# Designing a minibinder against a Synergistales polysaccharide deacetylase

A tryptophan projects from a helix of our target, a polysaccharide deacetylase from Synergistales, offering a broad ring for packing and an NH for hydrogen bonding. An 88-residue minibinder faces it with four strands. Every structure and outcome here is computed, and none has been checked by experiment.

Target sequence: MANFKVRSTCMLILSLLCLFNPLYYRAEAAPSLIAHGDGRAKVVALTFDDGPYPIYTERLLAVLDAYDVKATFFLVGVNAASHPELVREIARGGHVVGNHSHRHLSMKDLPEEDIRWEWQMCSHTIRAITGNLPRFCRPPGGGYNDTIVSAARKEGLSVVLWTANGADYTGISPKAIERRVLGAVGPGGIILLHEGVDNTIEALPVIIETLHSKGYRFVTLDKMVASF

Starting binder: MSEEVKKKEFEKSNLTEEEVDEALEEIKEEFGLDFEFDLDDDEGFFFVYQEKKDDDYDYPYVIFVSKYKGKDGKDYFRLYFSRYKRRR

Here is the predicted structure of the unmutated complex.
């Protein structure tokens, strides 16, 4: 007879301990906006916007694989949808796949619901292909405002900026890309480059080798923010 | 290898439930897609990604439907559709 009451009390006590134990309910809110990593660590994130692009994506992945470097790719939803095999190759390479909107429209003048629509379509396209929702986004053109950030947050996304702009899309030489990146990047740096640019692919070995020689490690954005 | 991608894409807004059902049935019949429209009230959207194939081509399809309240308090729907045609 007494055993029933004792067991019920033990189950209640154990349930209360689990519910109120902070070790079981640790939650860290991801930042809404990420402009840089930890400025004290020799860690950088290499990021590429606009892909995937046939031929260019494969060449880029081959360079990264040769150096055992993991990067973050902000993909355009329509490009991802049309080239699911390239998206799978990026993910299988251990890279992070981020959201670069679905149609690469300028967002600054759009209402929040249209911005959320762009984030949603891109994120769910990527999930359908890779099995995972993106955690990070970068607005087309890099322009942002409170509405863009709020819409991204409602979709579980952190907006990611950069500290080192390669300006590679402008058509400058590989050496000019190298000088811009290496002259701007430091500890906790986020490097902005683009897919679909021959000169970017040509510049990457020098960028990687130089930063390695200075003691830097390359990380994906999820690893960079995990050190926050 | 550079691949040519041909796209069919449209978006419709302010659809009634009957209109979105009709649009989705037309898409399903025209392209031979296999889905059942079921919008989860908790998420407020419906999403389909399918890859169809023939001898020479892959055809990725995207369908996205969301529900929202109009200013009149009634439910309305927004539909996005794309089909890509990509040579293998």
């Amino acid at each position: 007879m007494a055993n029933f009451k004792v067991r019920s009390t033990c189950m209640l006590i154990l349930s209360l301990l689990c519910l109120f134990n902070p070790l079981y309910y640790r939650a860290e809110a991801a930042p809404s906006l990420i402009a840089h990593g930890d400025g004290r660590a020799k860690v950088v994130a290499l990021t590429f916007d606009d892909g995937p692009y046939p031929i260019y994506t494969e060449r880029l992945l081959a360079v990264l694989d040769a150096y055992d470097v993991k990067a973050t790719f902000f993909l355009v939803g329509v490009n991802a949808a049309s080239h699911p095999e390239l998206v799978r190759e990026i993910a299988r390479g251990g890279h992070v796949v981020g959201n670069h909107s679905h149609r690469h429209l300028s967002m600054k003048d759009l209402p929040e619901e249209d911005i959320r629509w762009e984030w949603q379509m891109c994120s769910h396209t990527i999930r359908a292909i890779t099995g995972n929702l993106p955690r990070f986004c970068r607005p087309p053109g890099g322009g942002y405002n409170d509405t863009i950030v709020s819409a991204a947050r409602k979709e579980g996304l952190s907006v990611v900026l950069w500290t080192a702009n390669g300006a590679d899309y402008t058509g400058i030489s590989p050496k000019a890309i190298e000088r811009r990146v290496l002259g701007a990047v430091g500890p906790g740096g986020i490097i902005l480059l683009h897919e679909g640019v021959d000169n970017t692919i040509e510049a990457l070995p020098v960028i990687i080798e130089t930063l390695h020689s200075k003691g830097y490690r390359f990380v994906t954005l999820d690893k960079m923010v995990a050190s926050f | 290898m550079s691949e040519e991608v041909k796209k069919k894409e449209f978006e419709k807004s302010n659809l009634t439930e009957e209109e979105v059902d009709e649009a989705l049935e037309e898409i399903k019949e025209e392209f031979g897609l296999d889905f059942e429209f079921d919008l989860d009230d908790d998420e407020g959207f419906f999403f389909v990604y399918q890859e169809k194939k023939d001898d020479d081509y892959d055809y990725p399809y995207v369908i996205f439907v969301s529900k929202y309240k109009g200013k009149d308090g009634k439910d309305y729907f927004r539909l996005y559709f794309s089909r890509y045609k990509r040579r293998r």

The binder's Glu11, Phe64, Ser66, Arg78 and Tyr80 surround that tryptophan, Trp117. Nearby, its Phe45, Phe47 and Tyr49 cover the target's helix from His124 to Ile129, while its Tyr84 meets a second helix at Val78, Ala81 and Ser82. Each candidate mutates the current lead, initially the starting binder, and is compared with it.

## Around the target's Trp117 and Ser82

Q: What happens with E11S, F64R and Y84F?

A: Predicted binding is greatly reduced, and no reliable pose emerges. The binder's Glu11 had a salt bridge to the target's Arg103 and a hydrogen bond to Trp117, while Phe64 packed against Trp117, Gln120 and Met121. Shortening the first and charging the second plausibly costs more than removing Tyr84's hydroxyl, but none is tested alone.

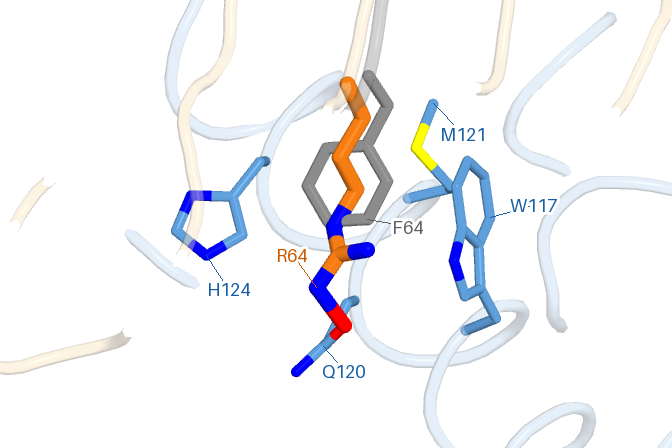
F64R beside the target's Trp117, Gln120, Met121 and His124, with the old side chain gray, the new one orange and target residues blue. Here and below, any dashes link polar atoms that lie close in one sampled model; the text goes by what most predictions agree on, which may be fewer bonds.

Q: How do S66I and Y84W fare?

A: This candidate underperforms in silico. Ile66 rests on the target's Trp117, as serine did. The bulkier Trp84 keeps the target's Val78 and Ser82 but loses Ala81, and the pose moves, perhaps to accommodate it.

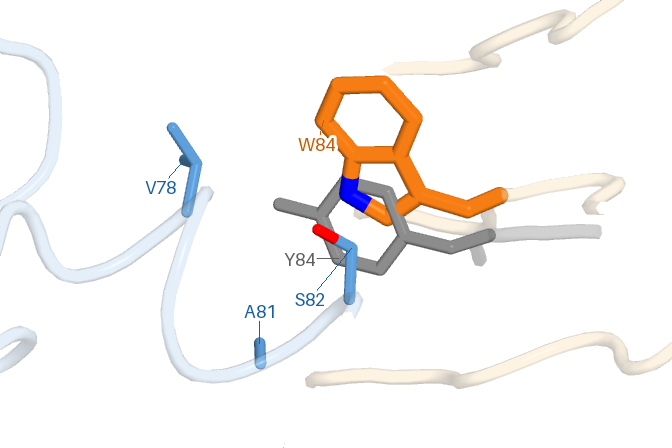
Y84W with the target's Val78, Ala81 and Ser82.

Q: What about S66K with S82E?

A: Predicted binding is improved, making this the current lead. Lys66 still lies against the target's Trp117 and adds a hydrogen bond to Gln120, despite the like charge of Arg116 nearby. The binder's Ser82 had no stable partner, whereas Glu82 hydrogen-bonds to the target's His102. Longer reach may help at either position.

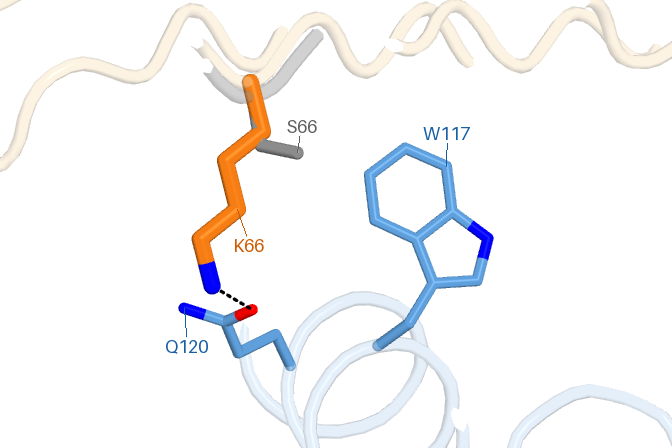
S66K with the target's Trp117 and Gln120.

Q: Where do P60L and E82Y take us?

A: Predicted affinity falls sharply. Leu60 trades proline's faint contact with the target's Ala81 for Ser82 and Pro84, while Tyr82 leaves His102 for Val78, Ala81 and Ser82. The binder shifts, and its Tyr49 and Tyr84 lose hydrogen bonds to the target's backbone. Enlarging both side chains may crowd this helix.

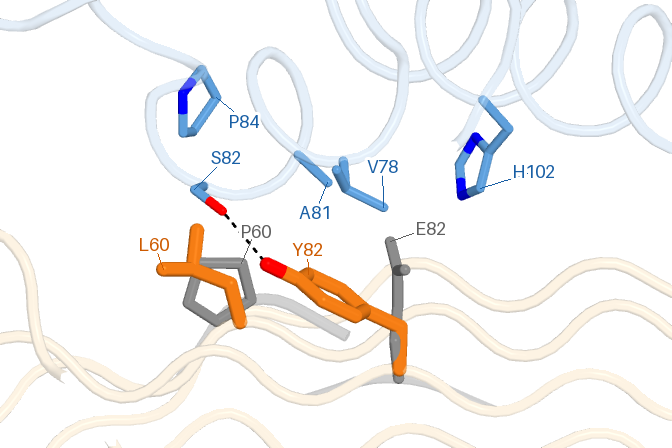
E82Y and P60L with the target's Val78, Ala81, Ser82, Pro84 and His102.

Q: What follows from F45S, Y49K and F64D?

A: The combination is predicted to impair binding severely, leaving no trustworthy pose. The original rings covered the target's His124 (Phe45), Ala81, Pro84, Ala128 and Ile129 (Tyr49), and Trp117, Gln120 and Met121 (Phe64). Small or charged replacements probably suit this largely nonpolar surface poorly.

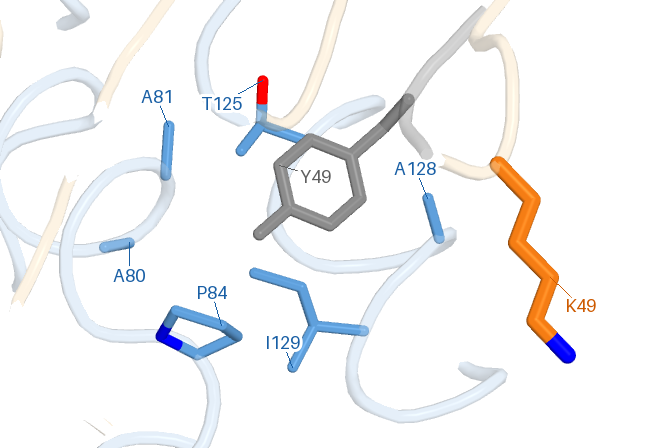
Y49K laid onto the earlier design's pose, near the target's Ala81, Pro84, Ala128 and Ile129.

Q: And S13K, P60V and Y84S?

A: This candidate outperforms in silico and becomes the current lead, retaining Lys66 and Glu82. Val60 packs against the target's Ala81 and Pro84. Ser84 gives up tyrosine's hydrogen bond to the target's Val78 backbone and forms one with Ser82, while Lys13 only grazes Asp114. As the pose adjusts, the binder's Tyr49 leaves Ala81 and Pro84. Compact side chains may seat this helix better, though the credit cannot be divided.

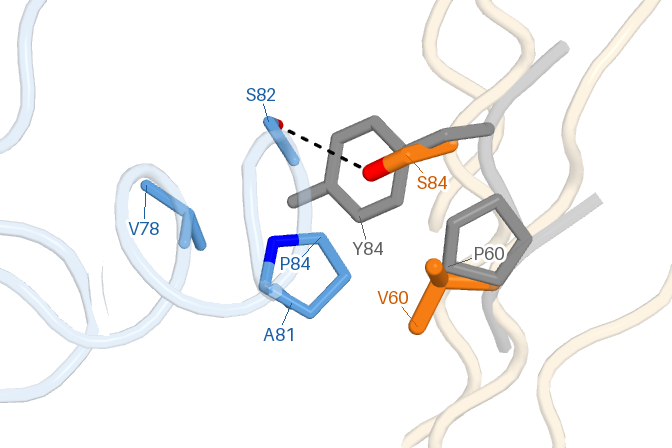
Y84S and P60V with the target's Val78, Ala81, Ser82 and Pro84.

## The binder's aromatic face and its edges

Q: What do N14G and Y49F do?

A: Predicted binding is essentially unchanged. Position 14 has no lasting target contact either way. Phe49 keeps the target's Ala128 and Ile129 and adds Ala81 and Thr125, suggesting that the hydroxyl is dispensable.

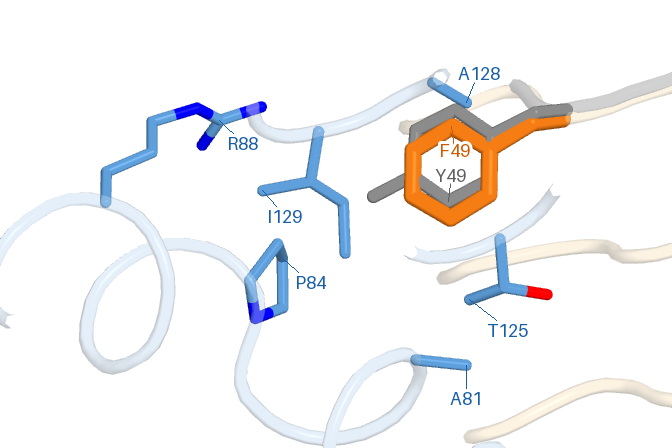
Y49F with the target's Ala81, Thr125, Ala128 and Ile129.

Q: How does the binder respond to K6E, K7R and F45I?

A: Predicted affinity holds about level. Position 6 stays clear of the target. Where lysine made only glancing contact, Arg7 meets the target's Val78 and hydrogen-bonds to Ser82. Ile45 covers His124 as phenylalanine did, so a ring seems optional there.

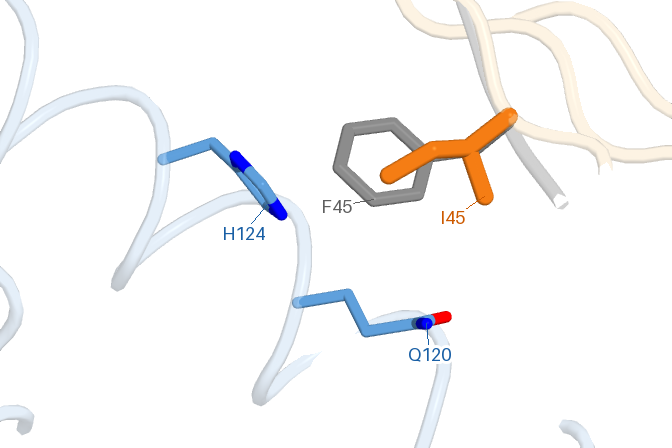
F45I with the target's Gln120 and His124.

Q: What comes of K7R, K53E and F64M?

A: The candidate performs much like the current lead in silico. Despite a shifted pose, Met64 preserves phenylalanine's packing against the target's Trp117, Gln120 and Met121. Arg7 reaches Val78, and position 53 remains away from the interface.

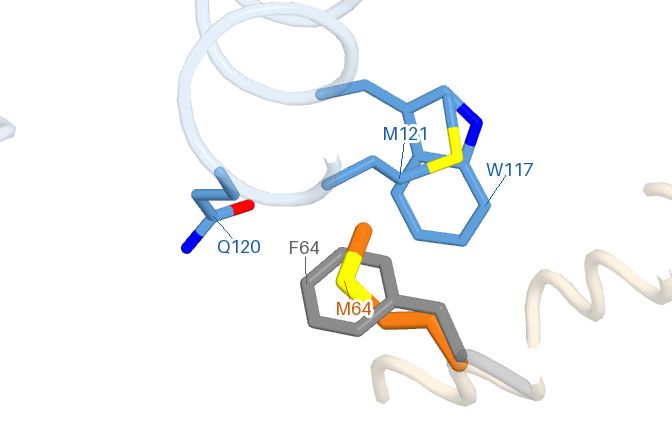
F64M with the target's Trp117, Gln120 and Met121.

Q: What if F64M comes with E3N and D42E?

A: Predicted binding scarcely moves. In the binder's loops, Asn3 just brushes the target's Pro54 and Ile55, and position 42 still finds no partner. Met64 keeps phenylalanine's contacts, presumably because its long, flexible, nonpolar chain fills similar space.

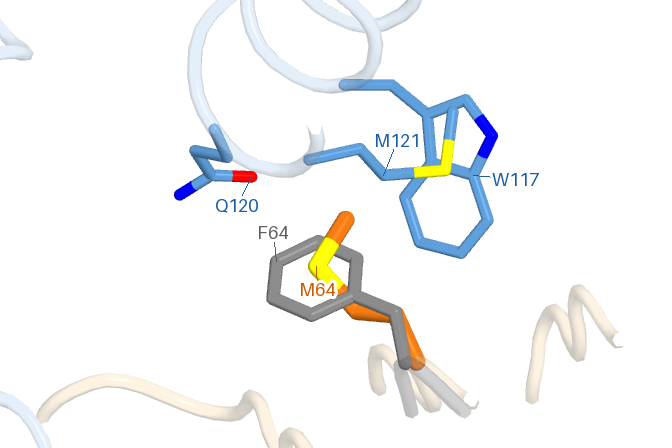
F64M beside the target's Trp117, Gln120 and Met121.

Q: How about K13N, Y49F and L79F?

A: There is no clear change in predicted affinity. Asn13 drops lysine's marginal contact with the target's Asp114, Phe49 again adds Ala81 and Thr125, and Phe79 only skims Trp117, as leucine did. Lys13 therefore seems to contribute little.

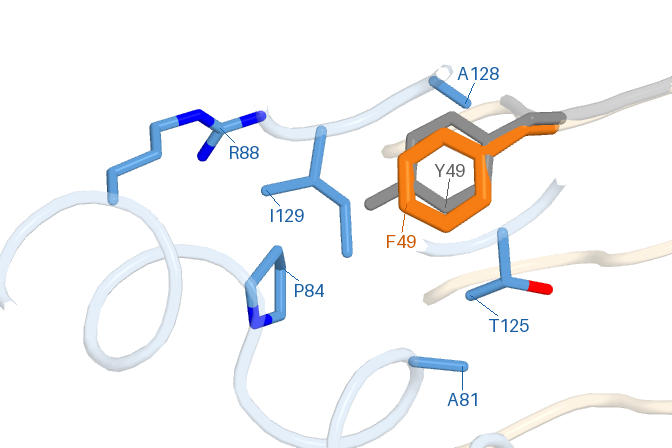
Y49F near the target's Ala81, Thr125, Ala128 and Ile129.

## The target's His102 and the rim of Trp117

Q: What results from K13N, E82Q and R86Q?

A: These mutations are predicted to diminish binding. Asn13 again leaves the target's Asp114, while Gln82 keeps the hydrogen bond to His102 and adds one to Val78's backbone. Gln86 loses arginine's bond to the target's Ser82 backbone, and the binder's Phe47 slips off Thr125. Since K13N was tolerated earlier, suspicion falls mainly on R86Q, without excluding E82Q.

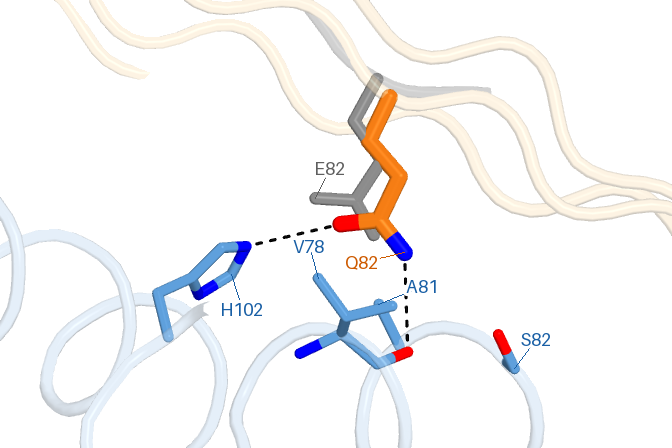
E82Q with the target's Val78, Ala81, Ser82 and His102.

Q: What do K7R and F64M do as a pair?

A: Predicted binding stays about the same. Arg7 firms up lysine's faint contacts with the target's Val78 and Ser82, and Met64 maintains the packing around Trp117. The extra contacts bring no evident gain.

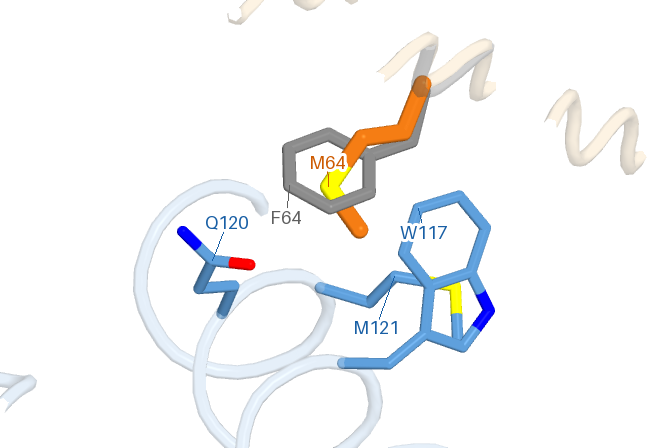
F64M against the target's Trp117, Gln120 and Met121.

Q: Where do F47Y, R78V and E82M leave us?

A: The candidate ties, roughly, with the current lead in silico. Tyr47 keeps the target's His124 but loses Thr125. Val78 of the binder still touches the target's Trp117, shedding both arginine's salt bridge to Asp114 and its proximity to positive Arg103. Met82 exchanges the His102 bond for packing on Ala81, while the binder's Tyr80 now bonds to His102. These trades may cancel.

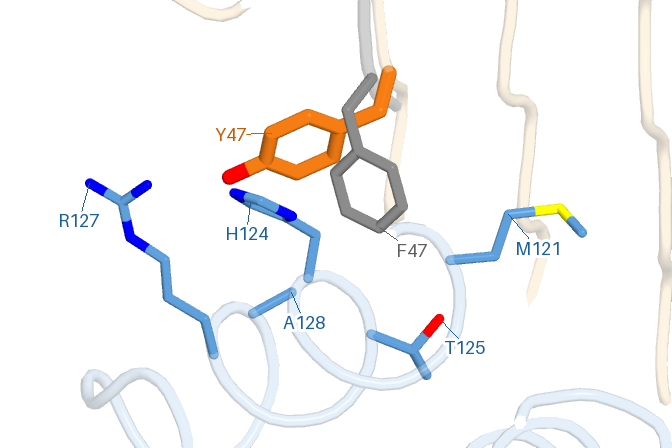
F47Y with the target's Met121, His124, Thr125 and Ala128.

Q: What is the effect of F64L, R78E and E82A?

A: Predicted binding is reduced by a wide margin. Leu64 keeps the target's Trp117 and Met121 but misses Gln120, to which the binder's Lys66 also loses its hydrogen bond. Glu78 and Ala82 lose their predecessors' contacts. Glutamate may be repelled by the target's Asp114, and alanine is probably too short to reach Val78 or His102.

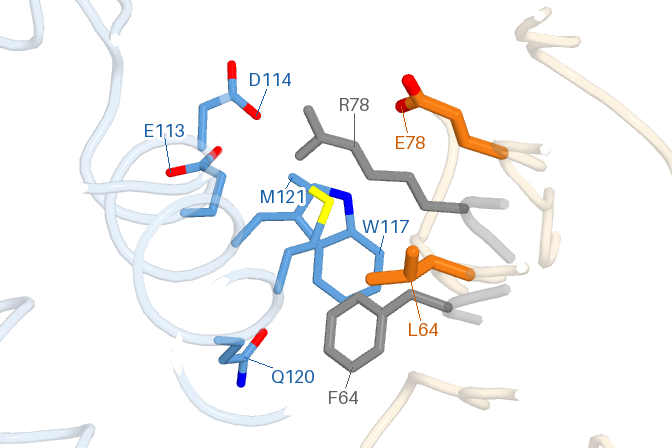
F64L and R78E with the target's Asp114, Trp117, Gln120 and Met121.

Q: How do K66R, R78S and E82F compare?

A: Predicted affinity is about even. Ser78 loses contact with the target, but Arg66 takes over the salt bridge to Asp114, staying on Trp117 and bonding to Glu113's backbone instead of Gln120. Phe82 leaves His102 and packs against the target's Val78 and Ala81, so a ring at 82 cannot by itself explain the earlier E82Y result.

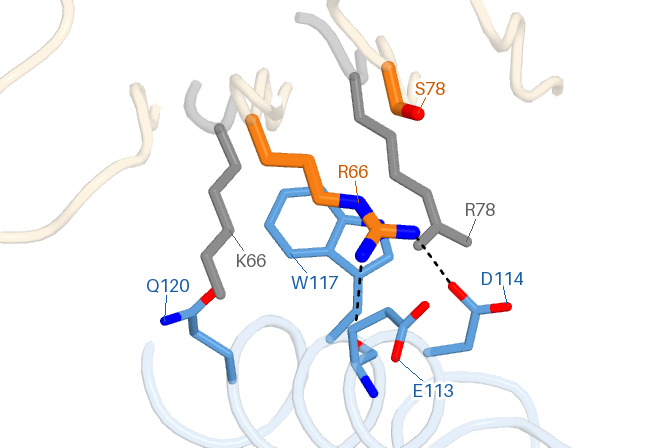
K66R and R78S with the target's Glu113, Asp114, Trp117 and Gln120.

Q: What happens with E3L, E11Y and F64L?

A: Predicted affinity falls steeply, although Leu3 gains the target's Pro54 and Ile55. Tyr11 stays against Trp117 but forfeits glutamate's hydrogen bond to it and the Arg103 salt bridge. Leu64 again misses Gln120, and the binder's Lys66 again loses its bond there. Either E11Y or F64L could be responsible.

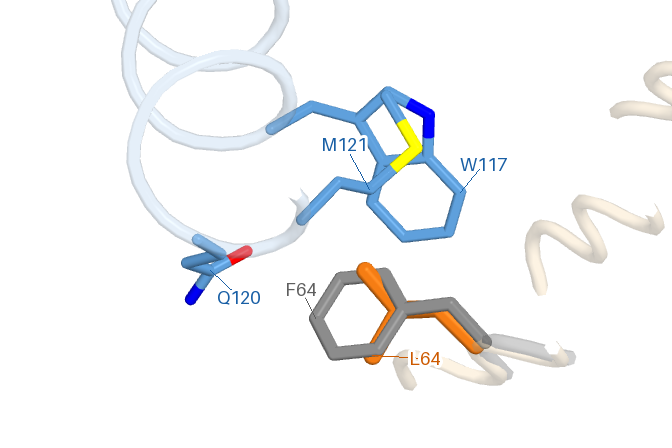
F64L with the target's Trp117, Gln120 and Met121.

## The whole interface

The best design carries S13K, P60V, S66K, S82E and Y84S. Its interface is confidently modelled, and its predicted binding is greatly improved over the start.

Final binder: MSEEVKKKEFEKKNLTEEEVDEALEEIKEEFGLDFEFDLDDDEGFFFVYQEKKDDDYDYVYVIFVKKYKGKDGKDYFRLYFERSKRRR

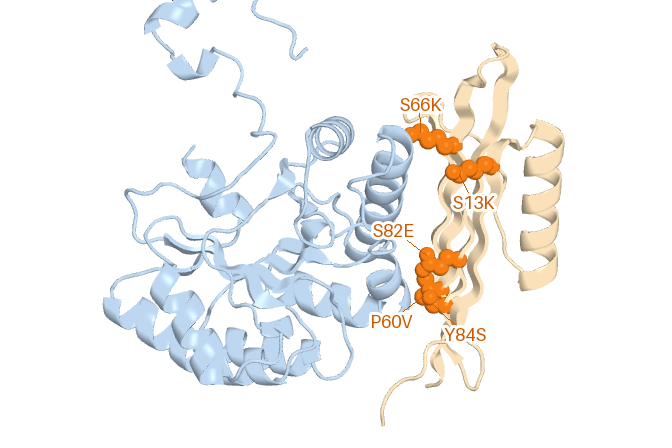
The final complex, with the target pale blue, the binder pale orange and side chains that differ from the start as orange spheres.

What does this target want? Around its Trp117, the predictions favor binder Glu11 paired with the target's Arg103, phenylalanine or methionine at 64, and a long positive side chain at 66, with arginine at 66 or 78 meeting the target's Asp114. They favor hydrophobic cover from binder positions 45, 47 and 49 over the target's His124 to Ile129. Along the other helix, they favor compact Val60 and Ser84 on the binder, Arg86 reaching the target's backbone, and glutamate at 82, where methionine and phenylalanine are tolerated alongside other mutations. The binder's Tyr80 and Glu51, which meets the target's Arg88, remain untested.

The predictions argue against replacing the binder's Glu11, placing charge or leucine at 64, stripping its aromatic face, or combining an acid at 78 with alanine at 82. Since the mutations always come in groups, each preference remains an inference.